Student: The target is a DUF86 domain-containing protein from Cyanobacteriota, possibly just one domain of it, and the binder is a nanobody.

Target sequence: MILSEGNLLIHWFMDAIHQVIRSNYALLADAIQAELMFLSTLSELIEDPTFRESIAEVIYSLGELSDTIDLQRRYLRSR

Starting nanobody: QVQLQESGGGLVQAGGSLRLSCAASGNIFSSYGMGWYRQAPGKEREFVAAIRRNGIPRYADSVKGRFTISRDNAKNTVYLQMNSLKPEDTAVYYCASRNKYYWGQGTQVTVSS

Here is the predicted structure of the unmutated complex.
């Protein structure tokens, strides 16, 4: 037997926590996209191949992180 | 101007195979790693596979062992070999640069049961 009032409070609390987590992932996703745009622009201006390679590796890693964040956001929405 | 162009989509029976291609402009191909994403009707786009400029691949768990990504640097082209296809692989498949800034228009893959 689940107490009706206590159940509603726990459910509401869990929903509020999930909303905070989703909001933080959304902020992080936006920041990563801004950094990807900046690094892509910088890369097109750099002629030194060693520097360009370093930027490319950072872009790849941030893209991978962006994919991971997208997966986590989808998971949280489905709850 | 088209900078990434997918091809090779189509209708295939479950268990079958398809090979997708993505022709990229040389500056995009040489500057970034490349990846494949897919979007099924009514669902959000999801990661499928990516390949580094040095050829090291990465796969989503749902396709690991069935799909193979590869690149041909001479042709500025990335491939996705899709084997053992399932109806749940039905989606529009997009090619993208790893910075997620350049995207193709997509190619439809439909897997009938």
């Amino acid at each position: 037997m689940i107490l009706s009032e206590g159940n509603l409070l726990i459910h509401w609390f869990m929903d509020a926590i999930h909303q905070v987590i989703r909001s933080n992932y959304a902020l992080l996703a936006d920041a990563i996209q801004a950094e990807l745009m900046f690094l892509s622009t910088l890369s097109e201006l750099i002629e030194d191949p060693t520097f360009r390679e370093s930027i490319a590796e950072v872009i790849y890693s941030l893209g991978e992180l962006s994919d991971t964040i997208d997966l986590q956001r989808r998971y949280l929405r489905s709850r | 101007q088209v900078q990434l162009q997918e091809s090779g989509g189509g209708l295939v029976q479950a268990g079958g195979s398809l090979r997708l291609s993505c022709a990229a402009s040389g500056n995009i191909f040489s500057s970034y790693g490349m990846g494949w994403y897919r979007q099924a009707p009514g669902k959000e786009r999801e990661f499928v596979a990516a390949i580094r400029r040095n050829g090291i691949p990465r796969y989503a768990d749902s396709v690991k062992g069935r799909f193979t990504i590869s690149r041909d640097n001479a042709k500025n082209t990335v491939y996705l070999q899709m084997n053992s296809l399932k109806p749940e692989d039905t989606a529009v498949y997009y090619c993208a640069s790893r910075n997620k800034y350049y995207w193709g228009q997509g190619t439809q893959v439909t897997v009938s049961s």

Where does the nanobody sit?

Tutor: On a helical surface running from the target's Q33 to R77, with an acidic stretch of E53, E57, E64 and D67 around Y60. Numbering is sequential along each chain, without an antibody scheme. All structures and outcomes here are computed, and no binding has been measured. Each mutant is compared with the baseline, the best design so far.

Student: The binder's R98, in CDR3, lies against the target's Y60, G63 and E64 and forms a salt bridge with D67. Is the binder improved by R98L?

Tutor: It appears not; predicted binding worsens greatly, and no reliable pose emerges. A bulky, greasy side chain probably sits badly beside two acidic residues.

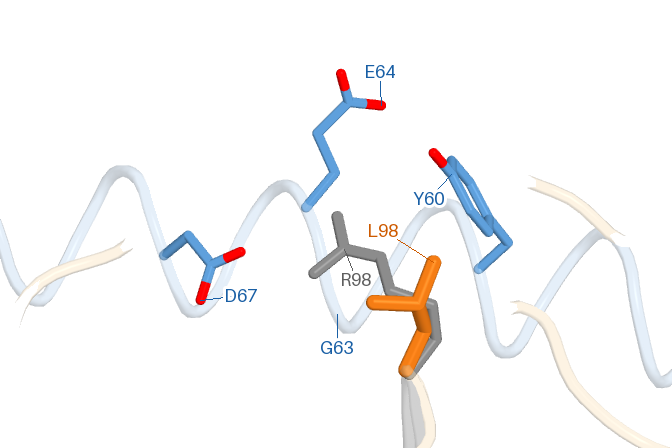
R98L overlaid on the earlier pose near Y60, G63, E64 and D67, with the old side chain gray, the new one orange and target residues blue. Here and below, any dashes link polar atoms that lie close in one sampled model; only those that persist from model to model count as bonds in the text.

Student: The binder's G33, in CDR1, only grazes the target's Y60. Does G33F make the association less stable?

Tutor: Yes, it is predicted to become far less stable, with no dependable placement. Glycine has no side chain, and there may be no room for a ring so close to Y60.

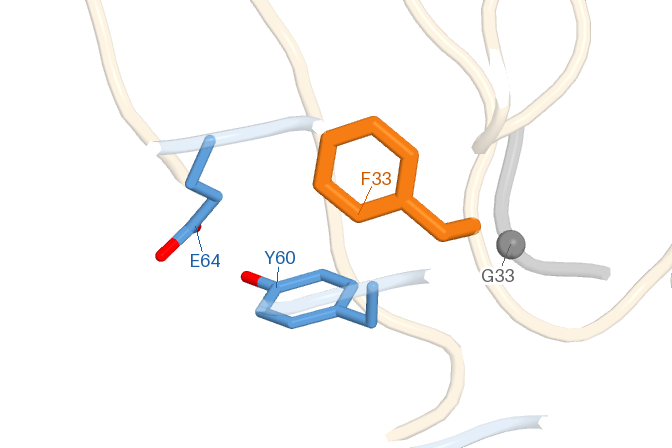
G33F beside the target's Y60 and E64.

Student: In CDR2, R53 pairs with the target's E53 and rests on A56. How does the R53W mutant bind compared with the baseline?

Tutor: It is expected to bind more weakly, and its position is uncertain. Tryptophan offers more surface, but that likely cannot replace the attraction to E53.

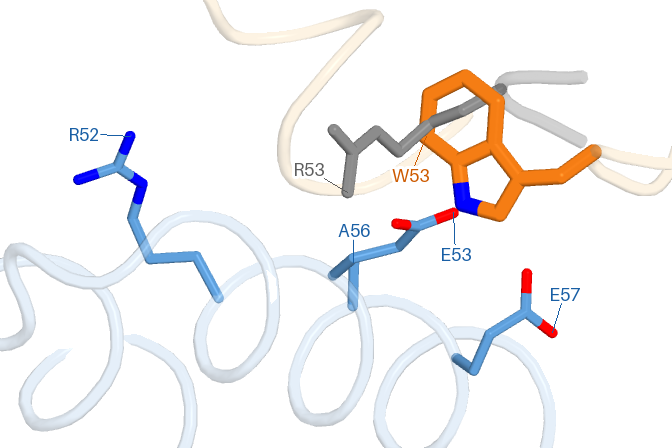
R53W with the target's R52, E53, A56 and E57.

Student: Y101, in CDR3, leans on the target's M37. Characterise the outcome of Y101G.

Tutor: Impaired binding is predicted, without a trustworthy pose. Glycine presumably leaves the hydrophobic methionine uncovered and may loosen the loop.

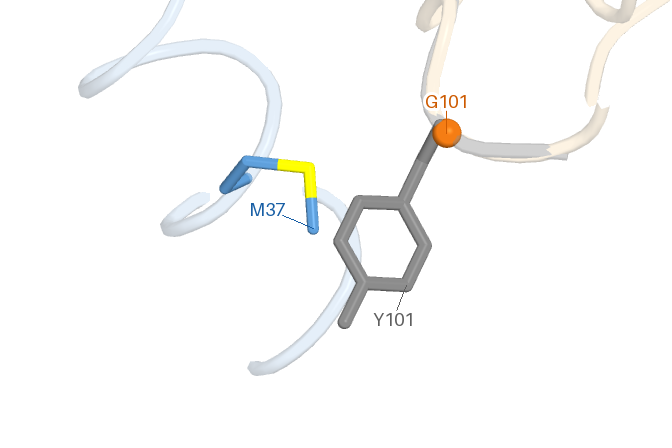
Y101G next to the target's M37.

Student: R58, in CDR2, lies against the target's E64. Is the binder improved by R58K?

Tutor: It appears so in the prediction. Lysine keeps that contact and adds a salt bridge with E64, perhaps because its shorter side chain places the charge better in this pose. This mutant becomes the baseline.

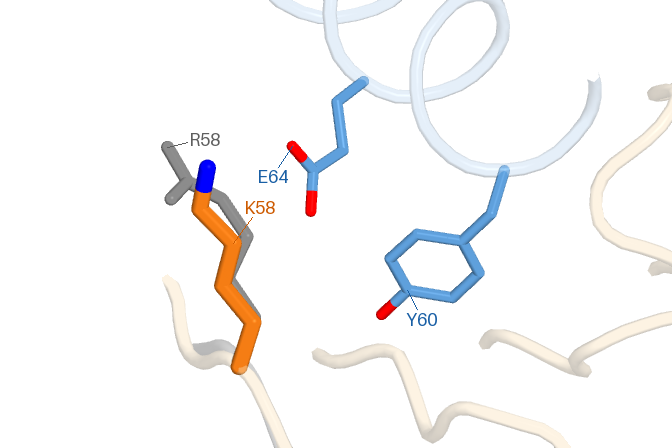
R58K with the target's Y60 and E64.

Student: S31, in CDR1, just brushes the target's A56. Does S31D make the association less stable?

Tutor: Yes, computed stability falls, and no convincing pose remains. The target's R52 is nearby, but a carboxylate may be unwelcome beside nonpolar A56 and the acidic stretch.

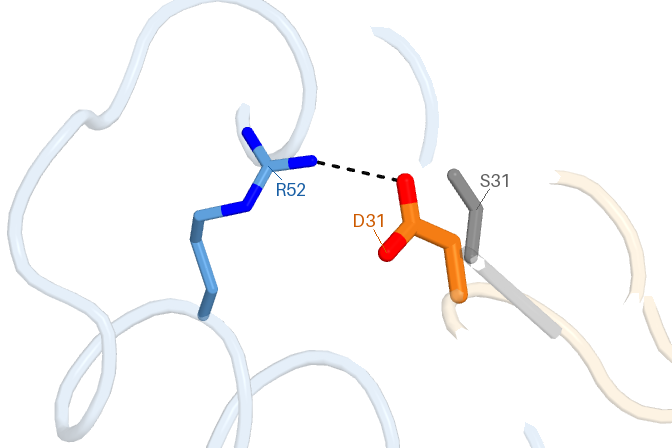
S31D near the target's R52.

Student: N99, in CDR3, hydrogen-bonds to the target's S40 and, through its backbone, to Q33. Describe how the N99G mutant compares with the baseline.

Tutor: It is modelled as binding more weakly. Glycine loses both bonds and only skims the target's L36 and I59. The binder's Y101 gains contact with S40 but loses a bond to the Q33 backbone, while its Y102 bonds to the target's E44. The binder's Y32 and A50 also lose packing, so asparagine probably helps position the surrounding interface.

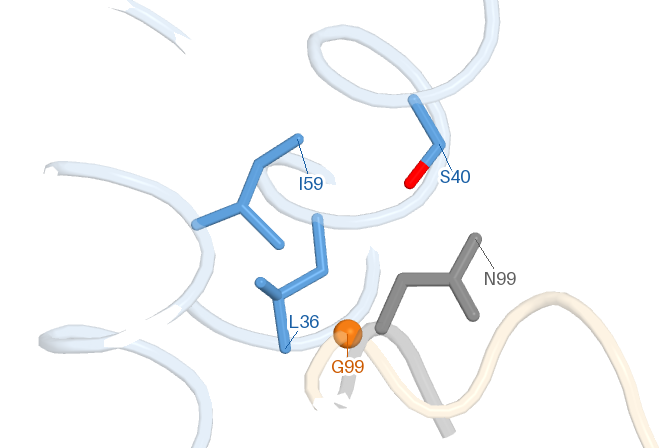
N99G among the target's L36, S40 and I59.

Student: The binder's Y32, in CDR1, hydrogen-bonds to the target's S40 and packs against S40 and I59. Its R52, in CDR2, pairs with E57 and lies on Y60. What is the outcome of Y32N with R52Q?

Tutor: Severely impaired binding is predicted, with no credible pose. One substitution removes a ring and the other a charge; either or both could be responsible.

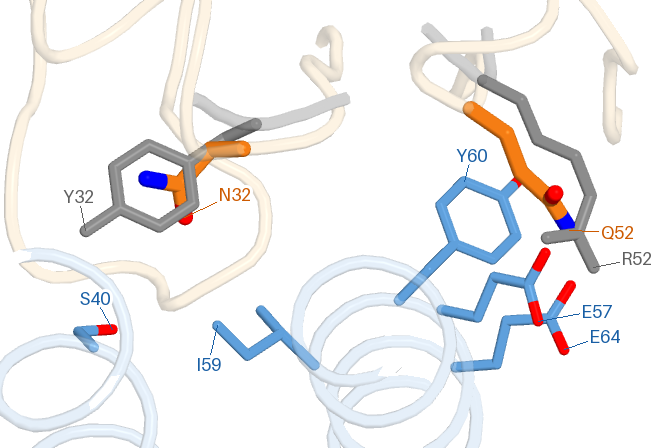
Y32N and R52Q with the target's S40, E57, I59, Y60 and E64.

Student: Back to R98, which spans the target's Y60, G63 and E64 and pairs with D67. Is the binder improved by R98Y?

Tutor: It appears not; predicted binding is much worse, and the placement is unresolved. Like leucine, tyrosine brings bulk without a charge, and its rigid ring may crowd the helix.

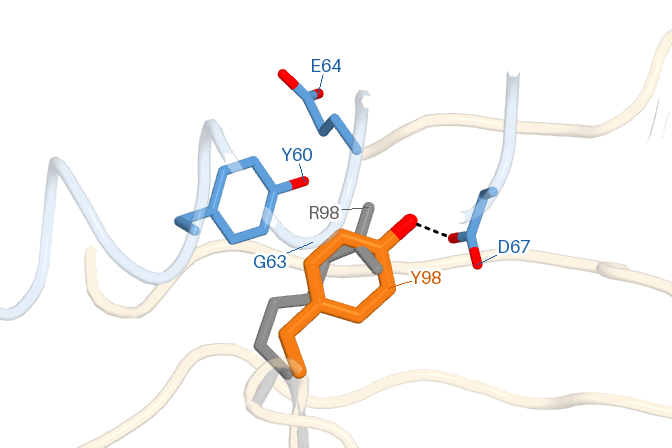
R98Y facing the target's Y60, G63, E64 and D67.

Student: K100, in CDR3, hydrogen-bonds to the target's S66 and forms salt bridges with D67 and D70. Does K100L make the association less stable?

Tutor: Yes, far less stable by prediction, with no reliable pose. Leucine can make none of those interactions, so this polar patch likely needs the amino group.

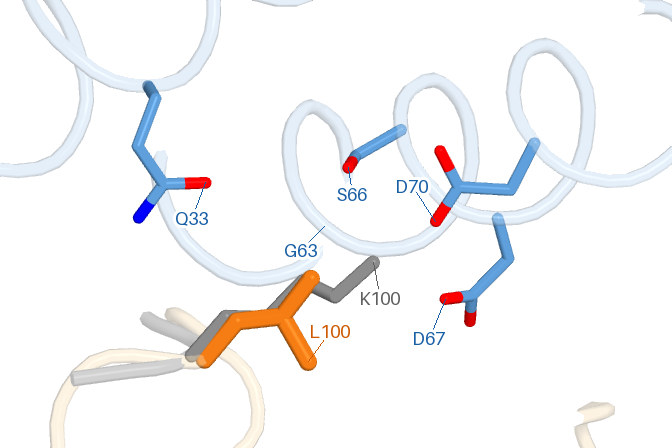
K100L overlaid on the earlier pose near the target's Q33, S66, D67 and D70.

Student: S31 grazes the target's A56, while R98 reaches across Y60, G63 and E64 to D67. How does a mutant with S31Y and R98M compare with the baseline?

Tutor: It is expected to bind much more weakly, and it finds no clear position. Methionine is another sizeable neutral residue at 98, which makes it a suspect, but the tyrosine's effect cannot be separated out.

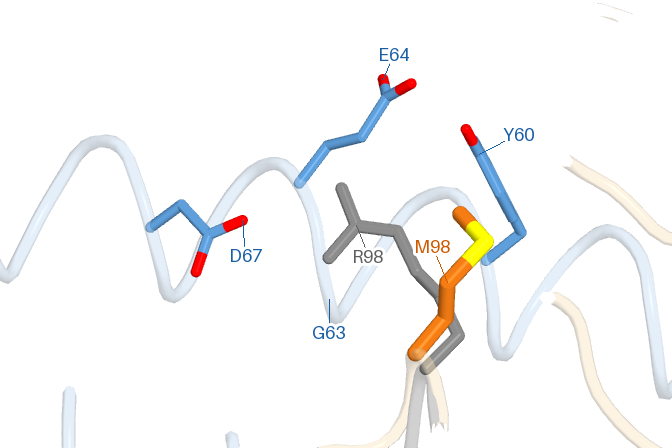
R98M overlaid on the earlier pose near the target's Y60, G63, E64 and D67.

Student: Again S31 has only its light contact with the target's A56, and K58 pairs with E64. Characterise the outcome of S31F with K58R.

Tutor: Improved binding is predicted, giving a new baseline. F31 nestles against the target's S43, R52, A56 and I59, and the restored R58 keeps the salt bridge with E64. The binder's Y32 loses packing on S40, and its A50 on Y60. This mutant differs from the start only by S31F, so the gain over the start belongs to phenylalanine, probably because it covers surface that serine leaves bare.

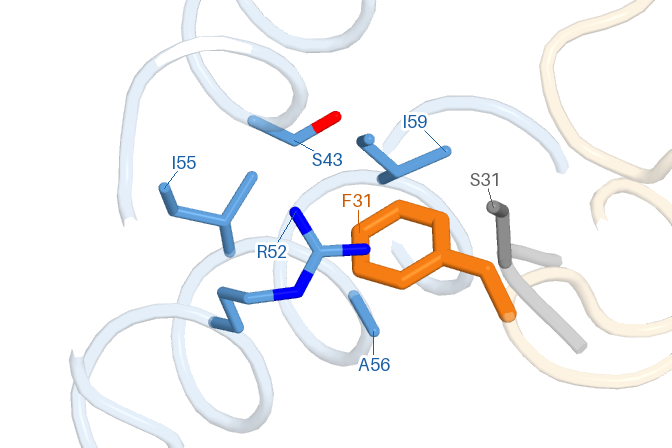
S31F among the target's S43, R52, I55, A56 and I59.

Student: R98 now touches the target's Y60 and E64 and pairs with D67, while K100 engages S66, D67 and D70. Is the binder improved by R98Q with K100Y?

Tutor: It appears not; predicted binding worsens sharply, leaving no dependable pose. Both positive charges in CDR3 vanish together, which likely suits the aspartates poorly, though the shares of blame are unknown.

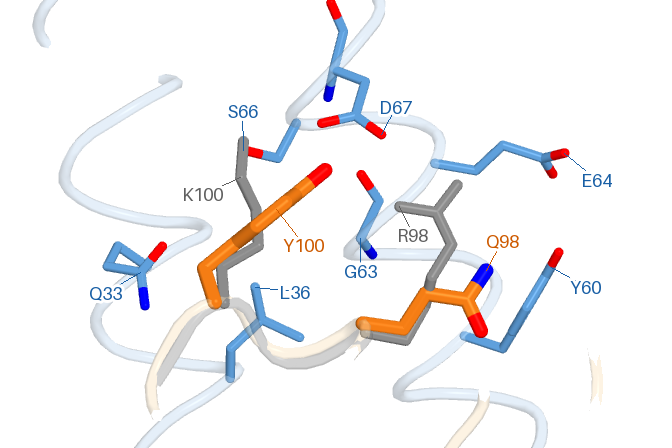
R98Q and K100Y overlaid on the earlier pose near the target's Y60, E64, S66 and D67.

Student: R53 pairs with the target's E53 and touches A56, and N99 bonds to Q33 and S40. Do R53N and N99W together make the association less stable?

Tutor: Yes, computed stability drops steeply, and the pose is unclear. Asparagine at 53 gives up the charge, and tryptophan may be too large for the space near S40. Both positions have fared poorly when changed alone, so both may contribute.

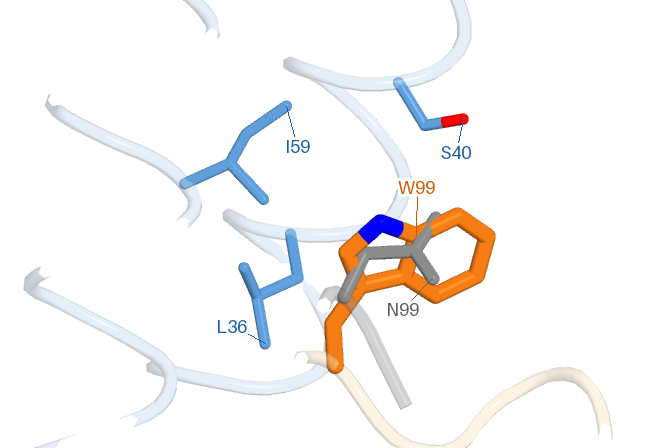
N99W beside the target's L36, S40 and I59.

Student: The binder's R52 pairs with the target's E57 and lies on Y60, and R98 contacts Y60, E64 and D67. Describe how a mutant with R52K and R98A compares with the baseline.

Tutor: It is predicted to bind more tightly and becomes the baseline. K52 keeps both contacts, while A98 touches only Y60. The binder's R58 gains a salt bridge with D67 and a hydrogen bond to Y60, and its A50 returns to Y60, though K100 loses D70.

So arginine at 98 is dispensable here. Alanine may leave room for R58 to take over at D67, which the larger replacements might obstruct. Neither substitution is tested alone, so neither gets sole credit.

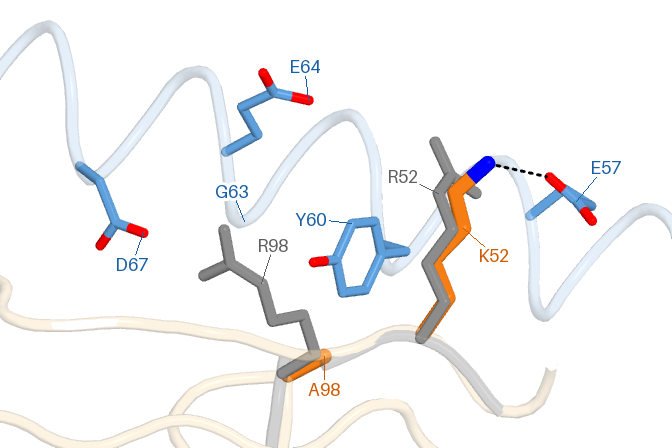
R52K and R98A with the target's E57, Y60, G63, E64 and D67.

Student: Y32 bonds to the target's S40 and touches I59. R58 bonds to Y60, lies along Y60 and E64, and pairs with D67. What is the outcome of Y32L with R58S?

Tutor: Greatly impaired binding is predicted, with no trustworthy placement. Leucine lacks a hydroxyl for S40, and serine is short and uncharged, so it probably cannot stand in at D67. Their separate effects are unknown.

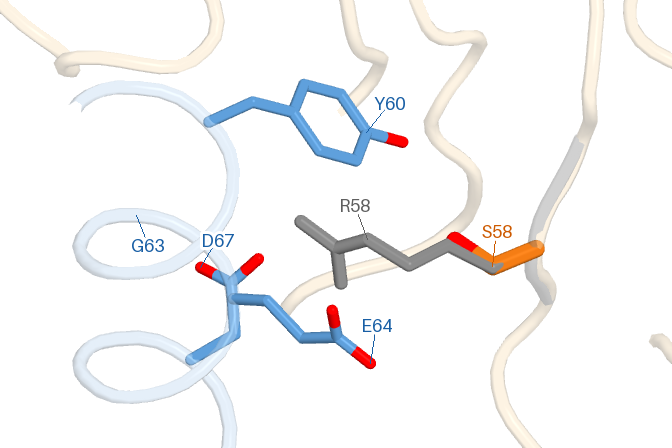
R58S overlaid on the earlier pose near the target's Y60, G63, E64 and D67.

Student: Which design is best overall?

Tutor: The one carrying S31F, R52K and R98A, with position 58 back at arginine. It is predicted to bind far better than the start, although confidence in its interface is only moderate.

Final sequence: QVQLQESGGGLVQAGGSLRLSCAASGNIFSFYGMGWYRQAPGKEREFVAAIKRNGIPRYADSVKGRFTISRDNAKNTVYLQMNSLKPEDTAVYYCASANKYYWGQGTQVTVSS

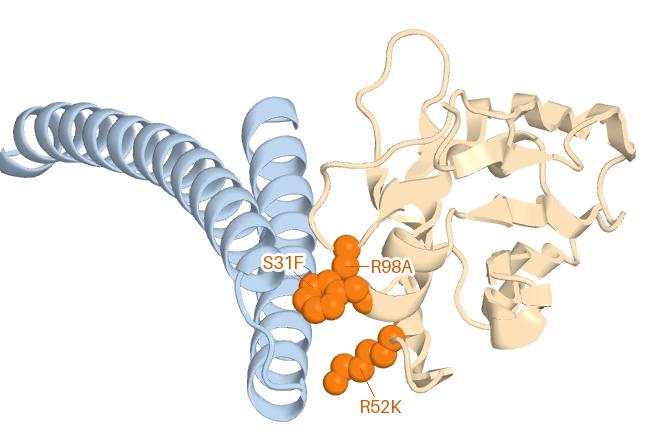
The final complex, with the target pale blue, the binder pale orange and side chains that differ from the start as orange spheres.

Student: What does this target want from a binder?

Tutor: The predictions favor positive side chains along its acidic stretch: lysine or arginine at binder position 52 for E57, arginine at 53 for E53, arginine at 58 for E64 and D67, and lysine at 100 for S66 and D67.

They also favor rings on its less polar surface, with F31 over A56 and I59, Y32 at S40 and I59, and Y101 on M37, along with N99 bonding to S40. The evidence for positions 32 and 52 comes only from paired substitutions. In the framework, the binder's Y37 and F47 meet D67, and its E44 and E46 pair with R77 and R74, though these positions are untested.

Near the target's Y60, they favor keeping glycine at binder position 33 and using alanine at 98, alongside K52 and R58. They disfavor a large ring at 33, bulky neutral residues at 98, aspartate at 31, glycine at 99 or 101, and removing a positive charge when no neighbor can take over its acidic partner.